# Reading a nanobody interface, swap by swap

A cysteine at the start of a helix, with a second close by in the adjoining loop, marks the site on our target, a bacterial heavy metal transport/detoxification protein. The binder is a nanobody (VHH).

Target sequence: MLVQSTKDLGDYNEKTFKVQNISCINCSNLIKGSLEDDFGDIEVNLETTPKKVTVEISNESQETKFEEEMSDIGFDVIE

Starting binder: QVQLVESGGGLVQAGGSLRLSCAASGATEGVYAYTWFRQAPGKEREFVAAVRTRSGRTTYLPSVKGRFTISRDNAKNTVYLQMSSLKPEDTAVYYCGGLGYPEGGGGDLTFYWGQGTQVTVSS

Computed backbone of the complex, before any changes:
């Protein structure tokens, strides 16, 4: 039985974004400090190339808003 | 390069107020956000507040929200942190920071720091 369609859609509430130009832990802390009020807990992974940010996203409007907020503080989201 | 120079730190009694200043110079047009971080002895540097240069939006550490205000005077290229209702737990070195690109625009996004200013809140 495929429970995997739910798990293949993943945690429907989570999306991982690839972000160019996150260079340091202070950048990570700025992202969290600036955006967590609007988006909830944000996870930043500095161990990958490109760096990654994971956040709960429930719809396309919220996804677009997150991308705009990241750009506003200087970070480029890439697919 | 961006240079950041803090001033305004000192000793203050609990419940008191203090205003920190951060004069920014150099390639300031490339700065996306000005920040205040703080570092208490034996602890990691902690985000306190930020103001975004494009939108003007401000954001705060929850424990200082309502007590601290970050603001910016664009004409003077100066960032302020107005601190009120100070508590002994606010004791730290406060650092002005800026996130931006070096002069010339070709380098990596860089976090610039000032020298730090000591704030000590006595009980």

Every structure and binding outcome here is computed, and none is measured. Numbering runs sequentially along each chain, without an antibody numbering scheme.

The target's cysteines are C24 and C27. Its L30, I73 and F75 offer hydrophobic surface, while its D37, D38, E69 and D72 are acidic. We compare each variant with the template, meaning the best design so far.

## 1. Y32W

Problem: Is Y32W predicted to be affinity-enhancing, affinity-reducing or affinity-neutral?

Solution: Affinity-enhancing. In CDR1, tyrosine rests on target I73 and G74. Tryptophan keeps these and reaches target D72, which binder R52 now also lies against, although R52 loses its hydrogen bond to the target's S34 backbone. The broader ring probably covers this surface more fully. W32 joins the template.

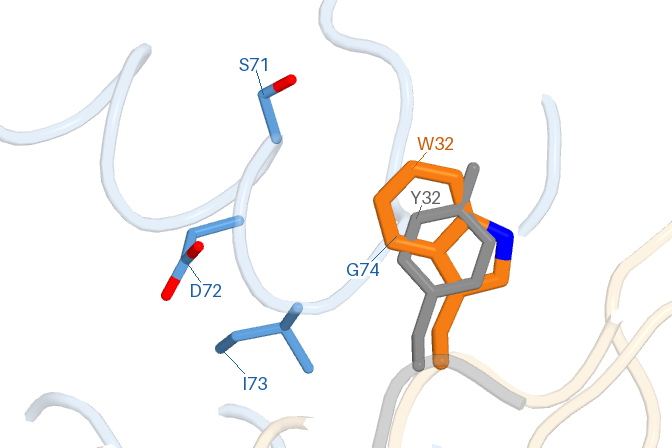
Y32W beside target D72, I73 and G74, with the old side chain gray, the new one orange and target residues blue. Here and below, any dashes link polar atoms that lie close in one sampled model; the text goes by what most predictions agree on, which may be fewer bonds.

## 2. R52I/D108W

Problem: Which tag fits the prediction for R52I/D108W: better, worse or tie?

Solution: Worse, by far. In the template, R52 in CDR2 forms salt bridges with target E69 and D72, and D108 in CDR3 touches target N21 and S23. The variant yields no reliable model of the complex. Hydrophobic side chains may suit these polar surroundings poorly, but we cannot blame either swap alone.

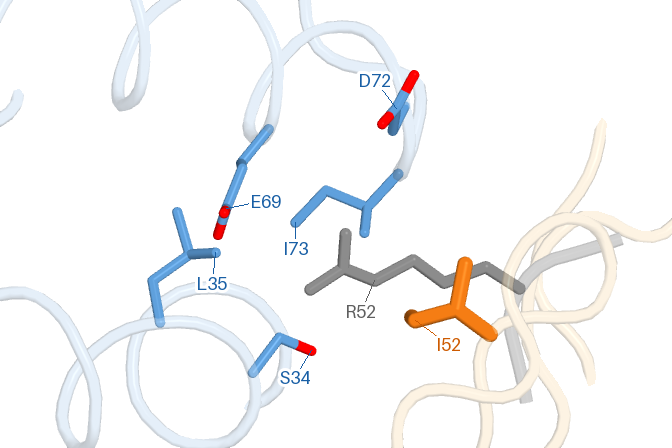
R52I near target E69, D72 and I73.

## 3. A33V/R57K

Problem: Does A33V/R57K raise predicted binding?

Solution: It does. In CDR1, alanine only grazes target L30, whereas valine settles against target L30 and I73. In CDR2, arginine pairs with target E69, and lysine adds D38. Binder R52 also regains its backbone partner, target S34. Hydrophobic filling and charge pairing could each contribute, and both swaps enter the template.

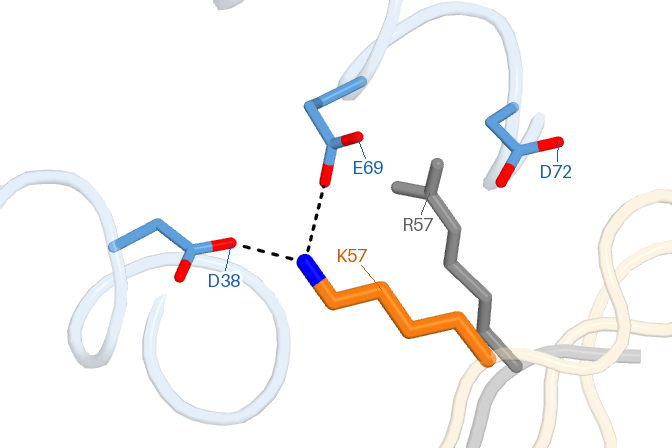
R57K near target D38, E69 and D72.

## 4. L99I/F111H

Problem: Would you expect L99I/F111H to make a better or a worse binder?

Solution: A much worse one, by prediction. Both positions lie in CDR3, where L99 covers target L30 and F75, and F111 covers target N26, C27 and L30. The variant's placement is too uncertain to read. Earlier branching at 99, a more polar ring at 111, or both may disturb this hydrophobic cluster.

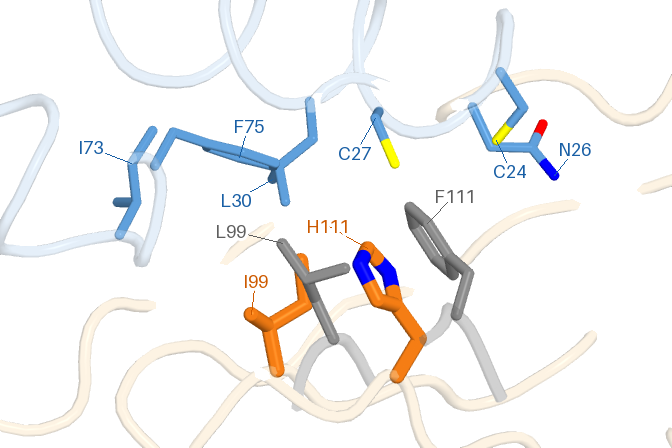
L99I and F111H near target N26, C27, L30 and F75.

## 5. L109R/F111I

Problem: Does L109R/F111I leave predicted binding better or worse than the template's?

Solution: Neither; it looks about equal. In CDR3, R109 gives up leucine's contact with target F75 but hydrogen-bonds to target N21, S23 and G74. I111 keeps phenylalanine's partners, suggesting that another hydrophobic side chain can serve there. Extra hydrogen bonds bring no net gain, so the template stays.

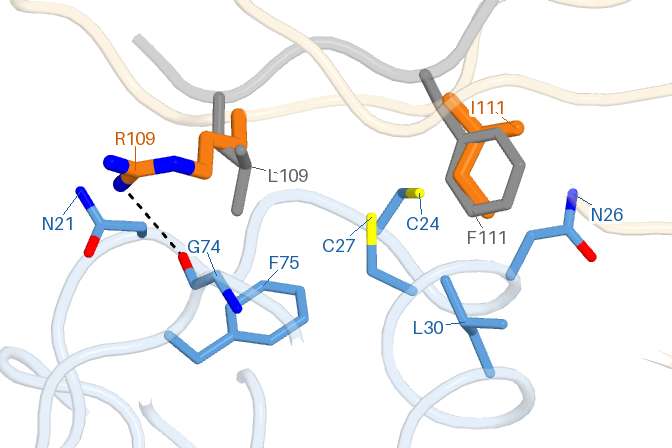
L109R and F111I near target N21, C27, L30 and F75.

## 6. W32R/V33A

Problem: How would you categorise the predicted effect of W32R/V33A on affinity?

Solution: Affinity-reducing. Arginine keeps target G74 and hydrogen-bonds to the target's S71 backbone, but abandons tryptophan's contacts with D72 and I73. Alanine only brushes target L30 and I73, where valine sits firmly. The likely cost is thinner hydrophobic cover from CDR1.

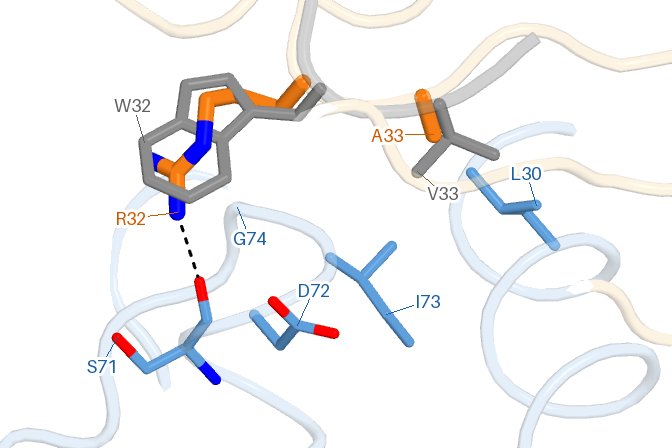
W32R and V33A near target L30, S71, I73 and G74.

## 7. L99M

Problem: Is the modelled L99M variant better, worse or tied?

Solution: Worse. Methionine meets target L30 and F75 just as leucine does, and the only loss is binder R52's packing against target D72. These contacts do little to explain the drop. We keep leucine in the template.

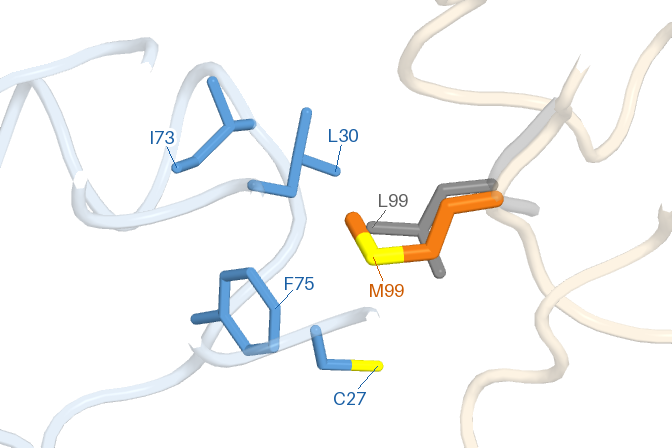
L99M near target L30, I73 and F75.

## 8. V31F/L99M

Problem: Is V31F/L99M expected to raise binding?

Solution: It is. Neither valine nor phenylalanine at CDR1 position 31 touches the target steadily. M99 keeps target F75 and trades L30 for G74. Elsewhere, binder F37 moves from target N29 to N26, binder R45 and D108 gain hydrogen bonds to target N26 and Q20 respectively, and binder W32 releases target D72 and I73.

Since L99M alone does worse on the same template, V31F makes the difference here, perhaps by changing how the loops sit. Both swaps carry forward.

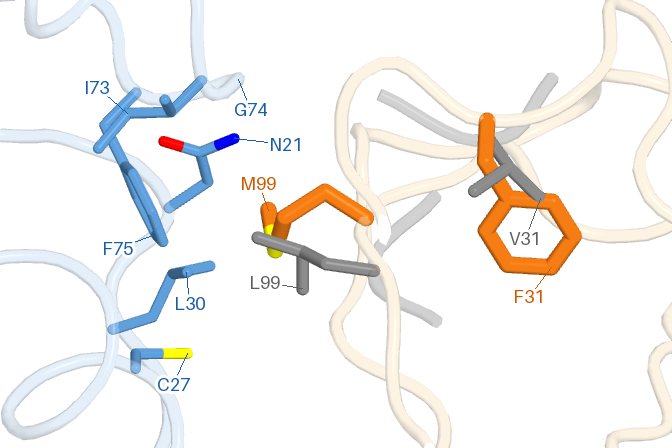
V31F and L99M with target L30, I73, G74 and F75.

## 9. T35Y/R52K

Problem: Does T35Y/R52K turn this into a better or a worse binder in the model?

Solution: A far worse binder, with no dependable bound arrangement. In the template, T35 in CDR1 sits against target L30, and R52 pairs with target E69 and D72. Tyrosine may crowd L30, and lysine keeps the charge but lacks arginine's flat hydrogen-bonding group. Either could be responsible.

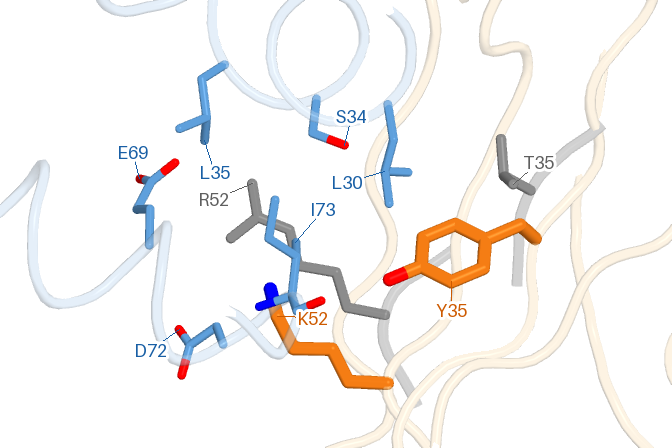
T35Y and R52K near target L30, E69 and D72.

## 10. G105P/T110I

Problem: Should we expect G105P/T110I to bind better or worse than the template?

Solution: Neither; the predictions are about level. These CDR3 positions make no lasting target contact before or after, which probably explains their tolerance. Binder R45 gains a backbone hydrogen bond to target N29, but the template stands.

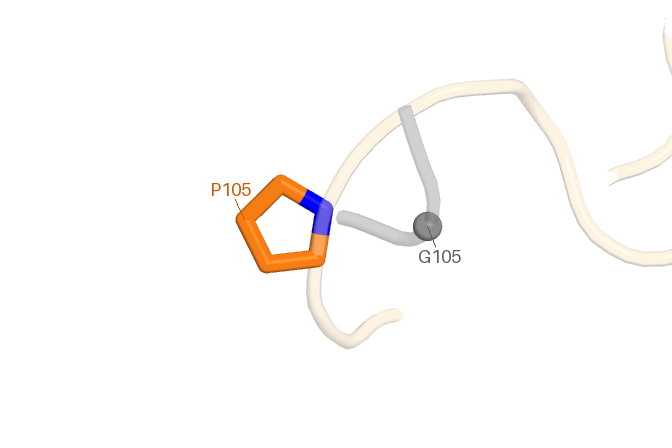
G105P, with no target residue close enough to draw.

## 11. S55I/F111D

Problem: Does the model class S55I/F111D as affinity-enhancing, affinity-reducing or affinity-neutral?

Solution: Strongly affinity-reducing. In CDR2, position 55 just skims target D72 with either side chain. D111 touches target C24 and hydrogen-bonds to target I25 and N26, but leaves C27 and L30. Binder R45 and D108 also lose their hydrogen bonds. A charge replacing hydrophobic cover is the likelier cause, though the swaps are not separated.

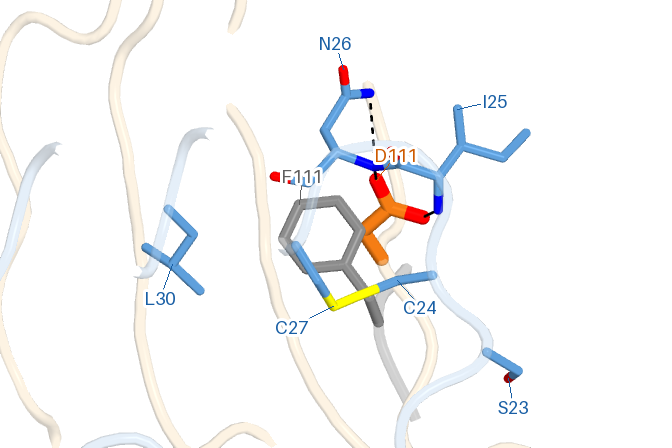
F111D near target C24, I25, N26, C27 and L30.

## 12. T59I/F111M

Problem: How would you tag T59I/F111M for predicted binding: better, worse or tie?

Solution: Worse, by a wide margin. In CDR2, I59 adds target G33 to threonine's contact with S34. M111 has only glancing contact with target N26, C27 and L30, and the hydrogen bonds from binder R45, D108 and L109 disappear. Hydrophobicity without a snug fit may be insufficient at 111, although I59 could share the blame.

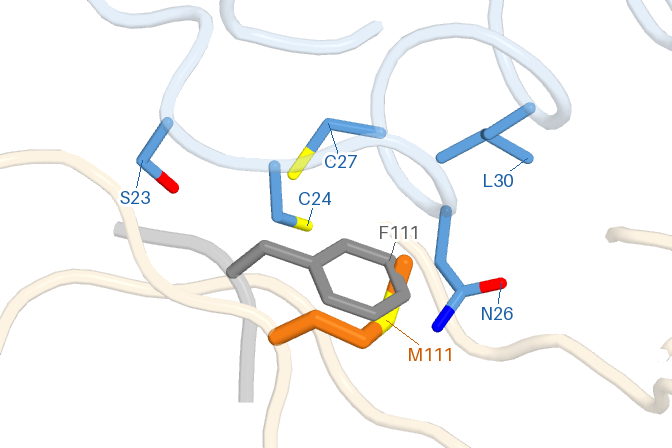
F111M near target C24, N26, C27 and L30.

## 13. K57R/D108R

Problem: Does K57R/D108R raise computed binding?

Solution: It doesn't; binding is roughly flat. R57 keeps lysine's salt bridges to target D38 and E69, so either positive side chain seems to serve. R108 drops aspartate's hydrogen bond to target Q20 and scarcely reaches target N21, suggesting that this bond is dispensable. The template is unchanged.

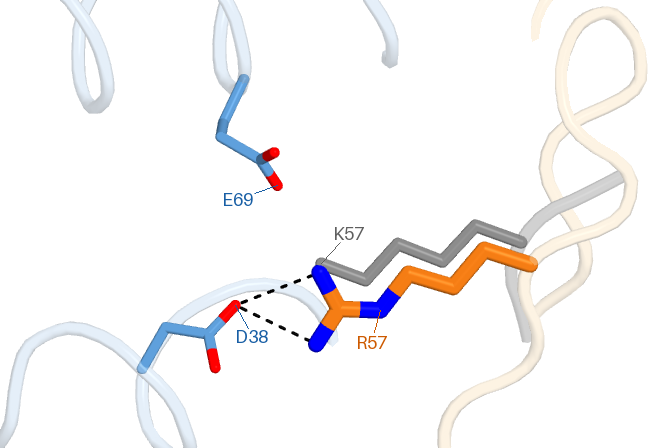
K57R beside target D38 and E69.

## 14. A50T/R52L

Problem: Is a better or a worse binder predicted from A50T/R52L?

Solution: A considerably worse one. In CDR2, position 50 stays in faint contact with target L30 and S34. L52 lies against target D72 and I73 but cannot form arginine's salt bridges, and binder V33 and F47 both lose target L30. A carboxylate covered without a polar partner, or crowding from threonine, could explain the fall.

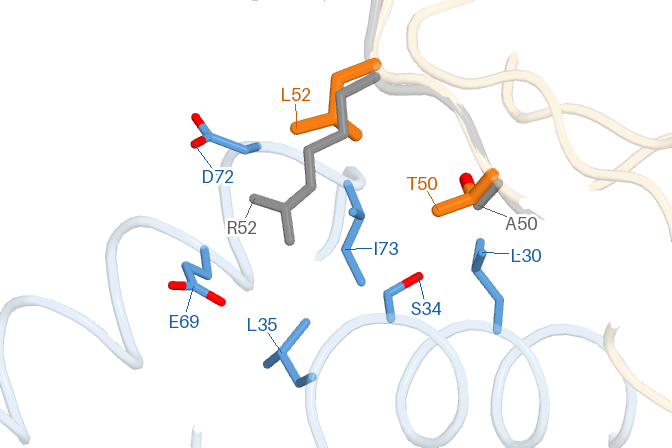
A50T and R52L near target L30, S34, E69 and D72.

## 15. A50S/R52H

Problem: Does A50S/R52H leave expected binding above or below the template's?

Solution: Below. S50 turns alanine's light touch into a hydrogen bond with target S34. H52 keeps target I73 but makes no polar link to E69 or D72, and binder D108 and L109 lose their hydrogen bonds. The new bond apparently cannot offset these losses.

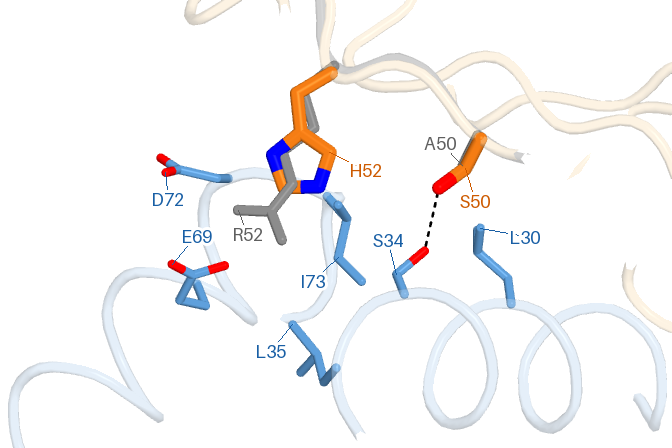
A50S and R52H near target S34, E69, D72 and I73.

## 16. S55E/T59W

Problem: Which category fits S55E/T59W in the prediction: affinity-enhancing, affinity-reducing or affinity-neutral?

Solution: Sharply affinity-reducing. E55 loses serine's faint contact with target D72, possibly through repulsion between like charges. W59 keeps target S34 and reaches I73, but binder R52 loses its salt bridge to target E69, and binder V33 leaves target L30. The bulky ring may displace its neighbours.

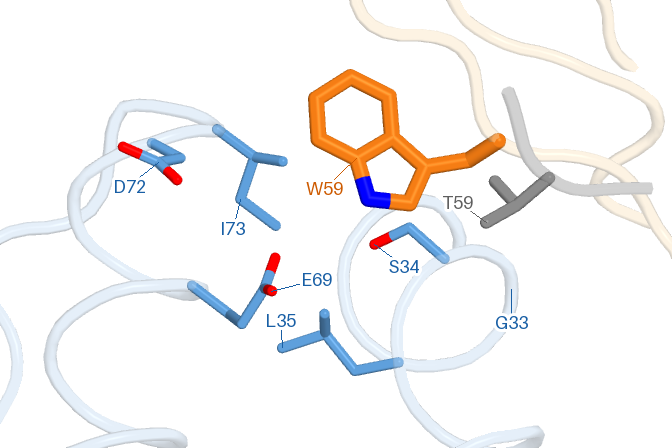
T59W near target S34, E69, D72 and I73.

## 17. R52S

Problem: Does the prediction tag R52S as better, worse or a tie?

Solution: A tie. Serine gives up the salt bridges and the contact with target I73, yet hydrogen-bonds to both the side chain and backbone of target D72. Binder S55 now bonds to D72 too. Positive charge at 52 thus appears optional when D72 has other polar partners. The template keeps arginine.

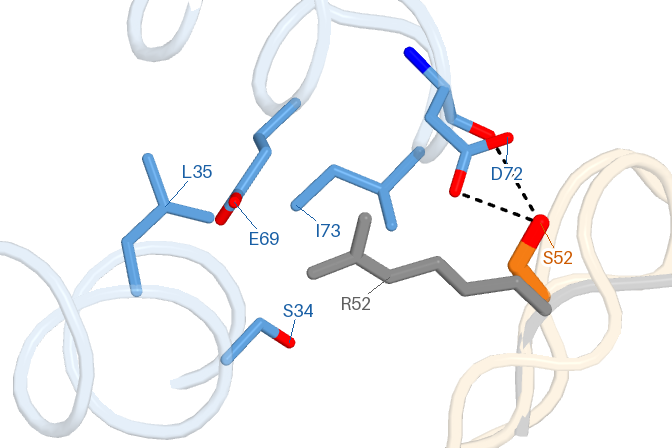
R52S near target E69, D72 and I73.

## What this target wants

The best design is variant 8, carrying V31F/Y32W/A33V/R57K/L99M. It is predicted to bind far better than the starting nanobody, and its interface is modelled with confidence.

Final binder: QVQLVESGGGLVQAGGSLRLSCAASGATEGFWVYTWFRQAPGKEREFVAAVRTRSGKTTYLPSVKGRFTISRDNAKNTVYLQMSSLKPEDTAVYYCGGMGYPEGGGGDLTFYWGQGTQVTVSS

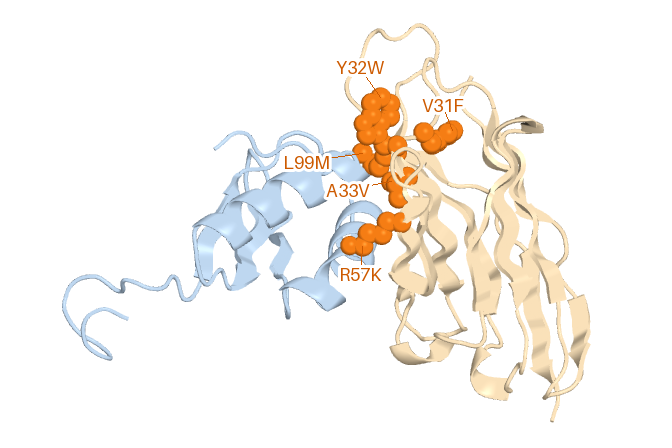
The final complex, with the target pale blue, the binder pale orange and the changed side chains as orange spheres.

The predictions favor close hydrophobic cover over target C27, L30, I73, G74 and F75. Binder W32, V33, M99 and F111 supply it, supported by T35 and framework F47. Position 111 seems to need a snug nonpolar side chain, with isoleucine tolerated alongside R109. M99 is favored only in company with F31, which appears to act indirectly.

Along the acidic edge, they favor lysine or arginine at binder position 57, facing target D38 and E69, and a polar partner for target D72 at position 52, either arginine or serine. Framework K65 pairs with target D37 from start to finish. Binder positions 105, 108 and 110 appear more forgiving.

The predictions discourage hydrophobic residues at binder position 52, polar or loosely fitting ones at 111, extra bulk at 35 or 59, and negative charge at 55. Each warning comes from paired swaps, so none is pinned to one position. Throughout, added hydrogen bonds are no guarantee of better predicted binding.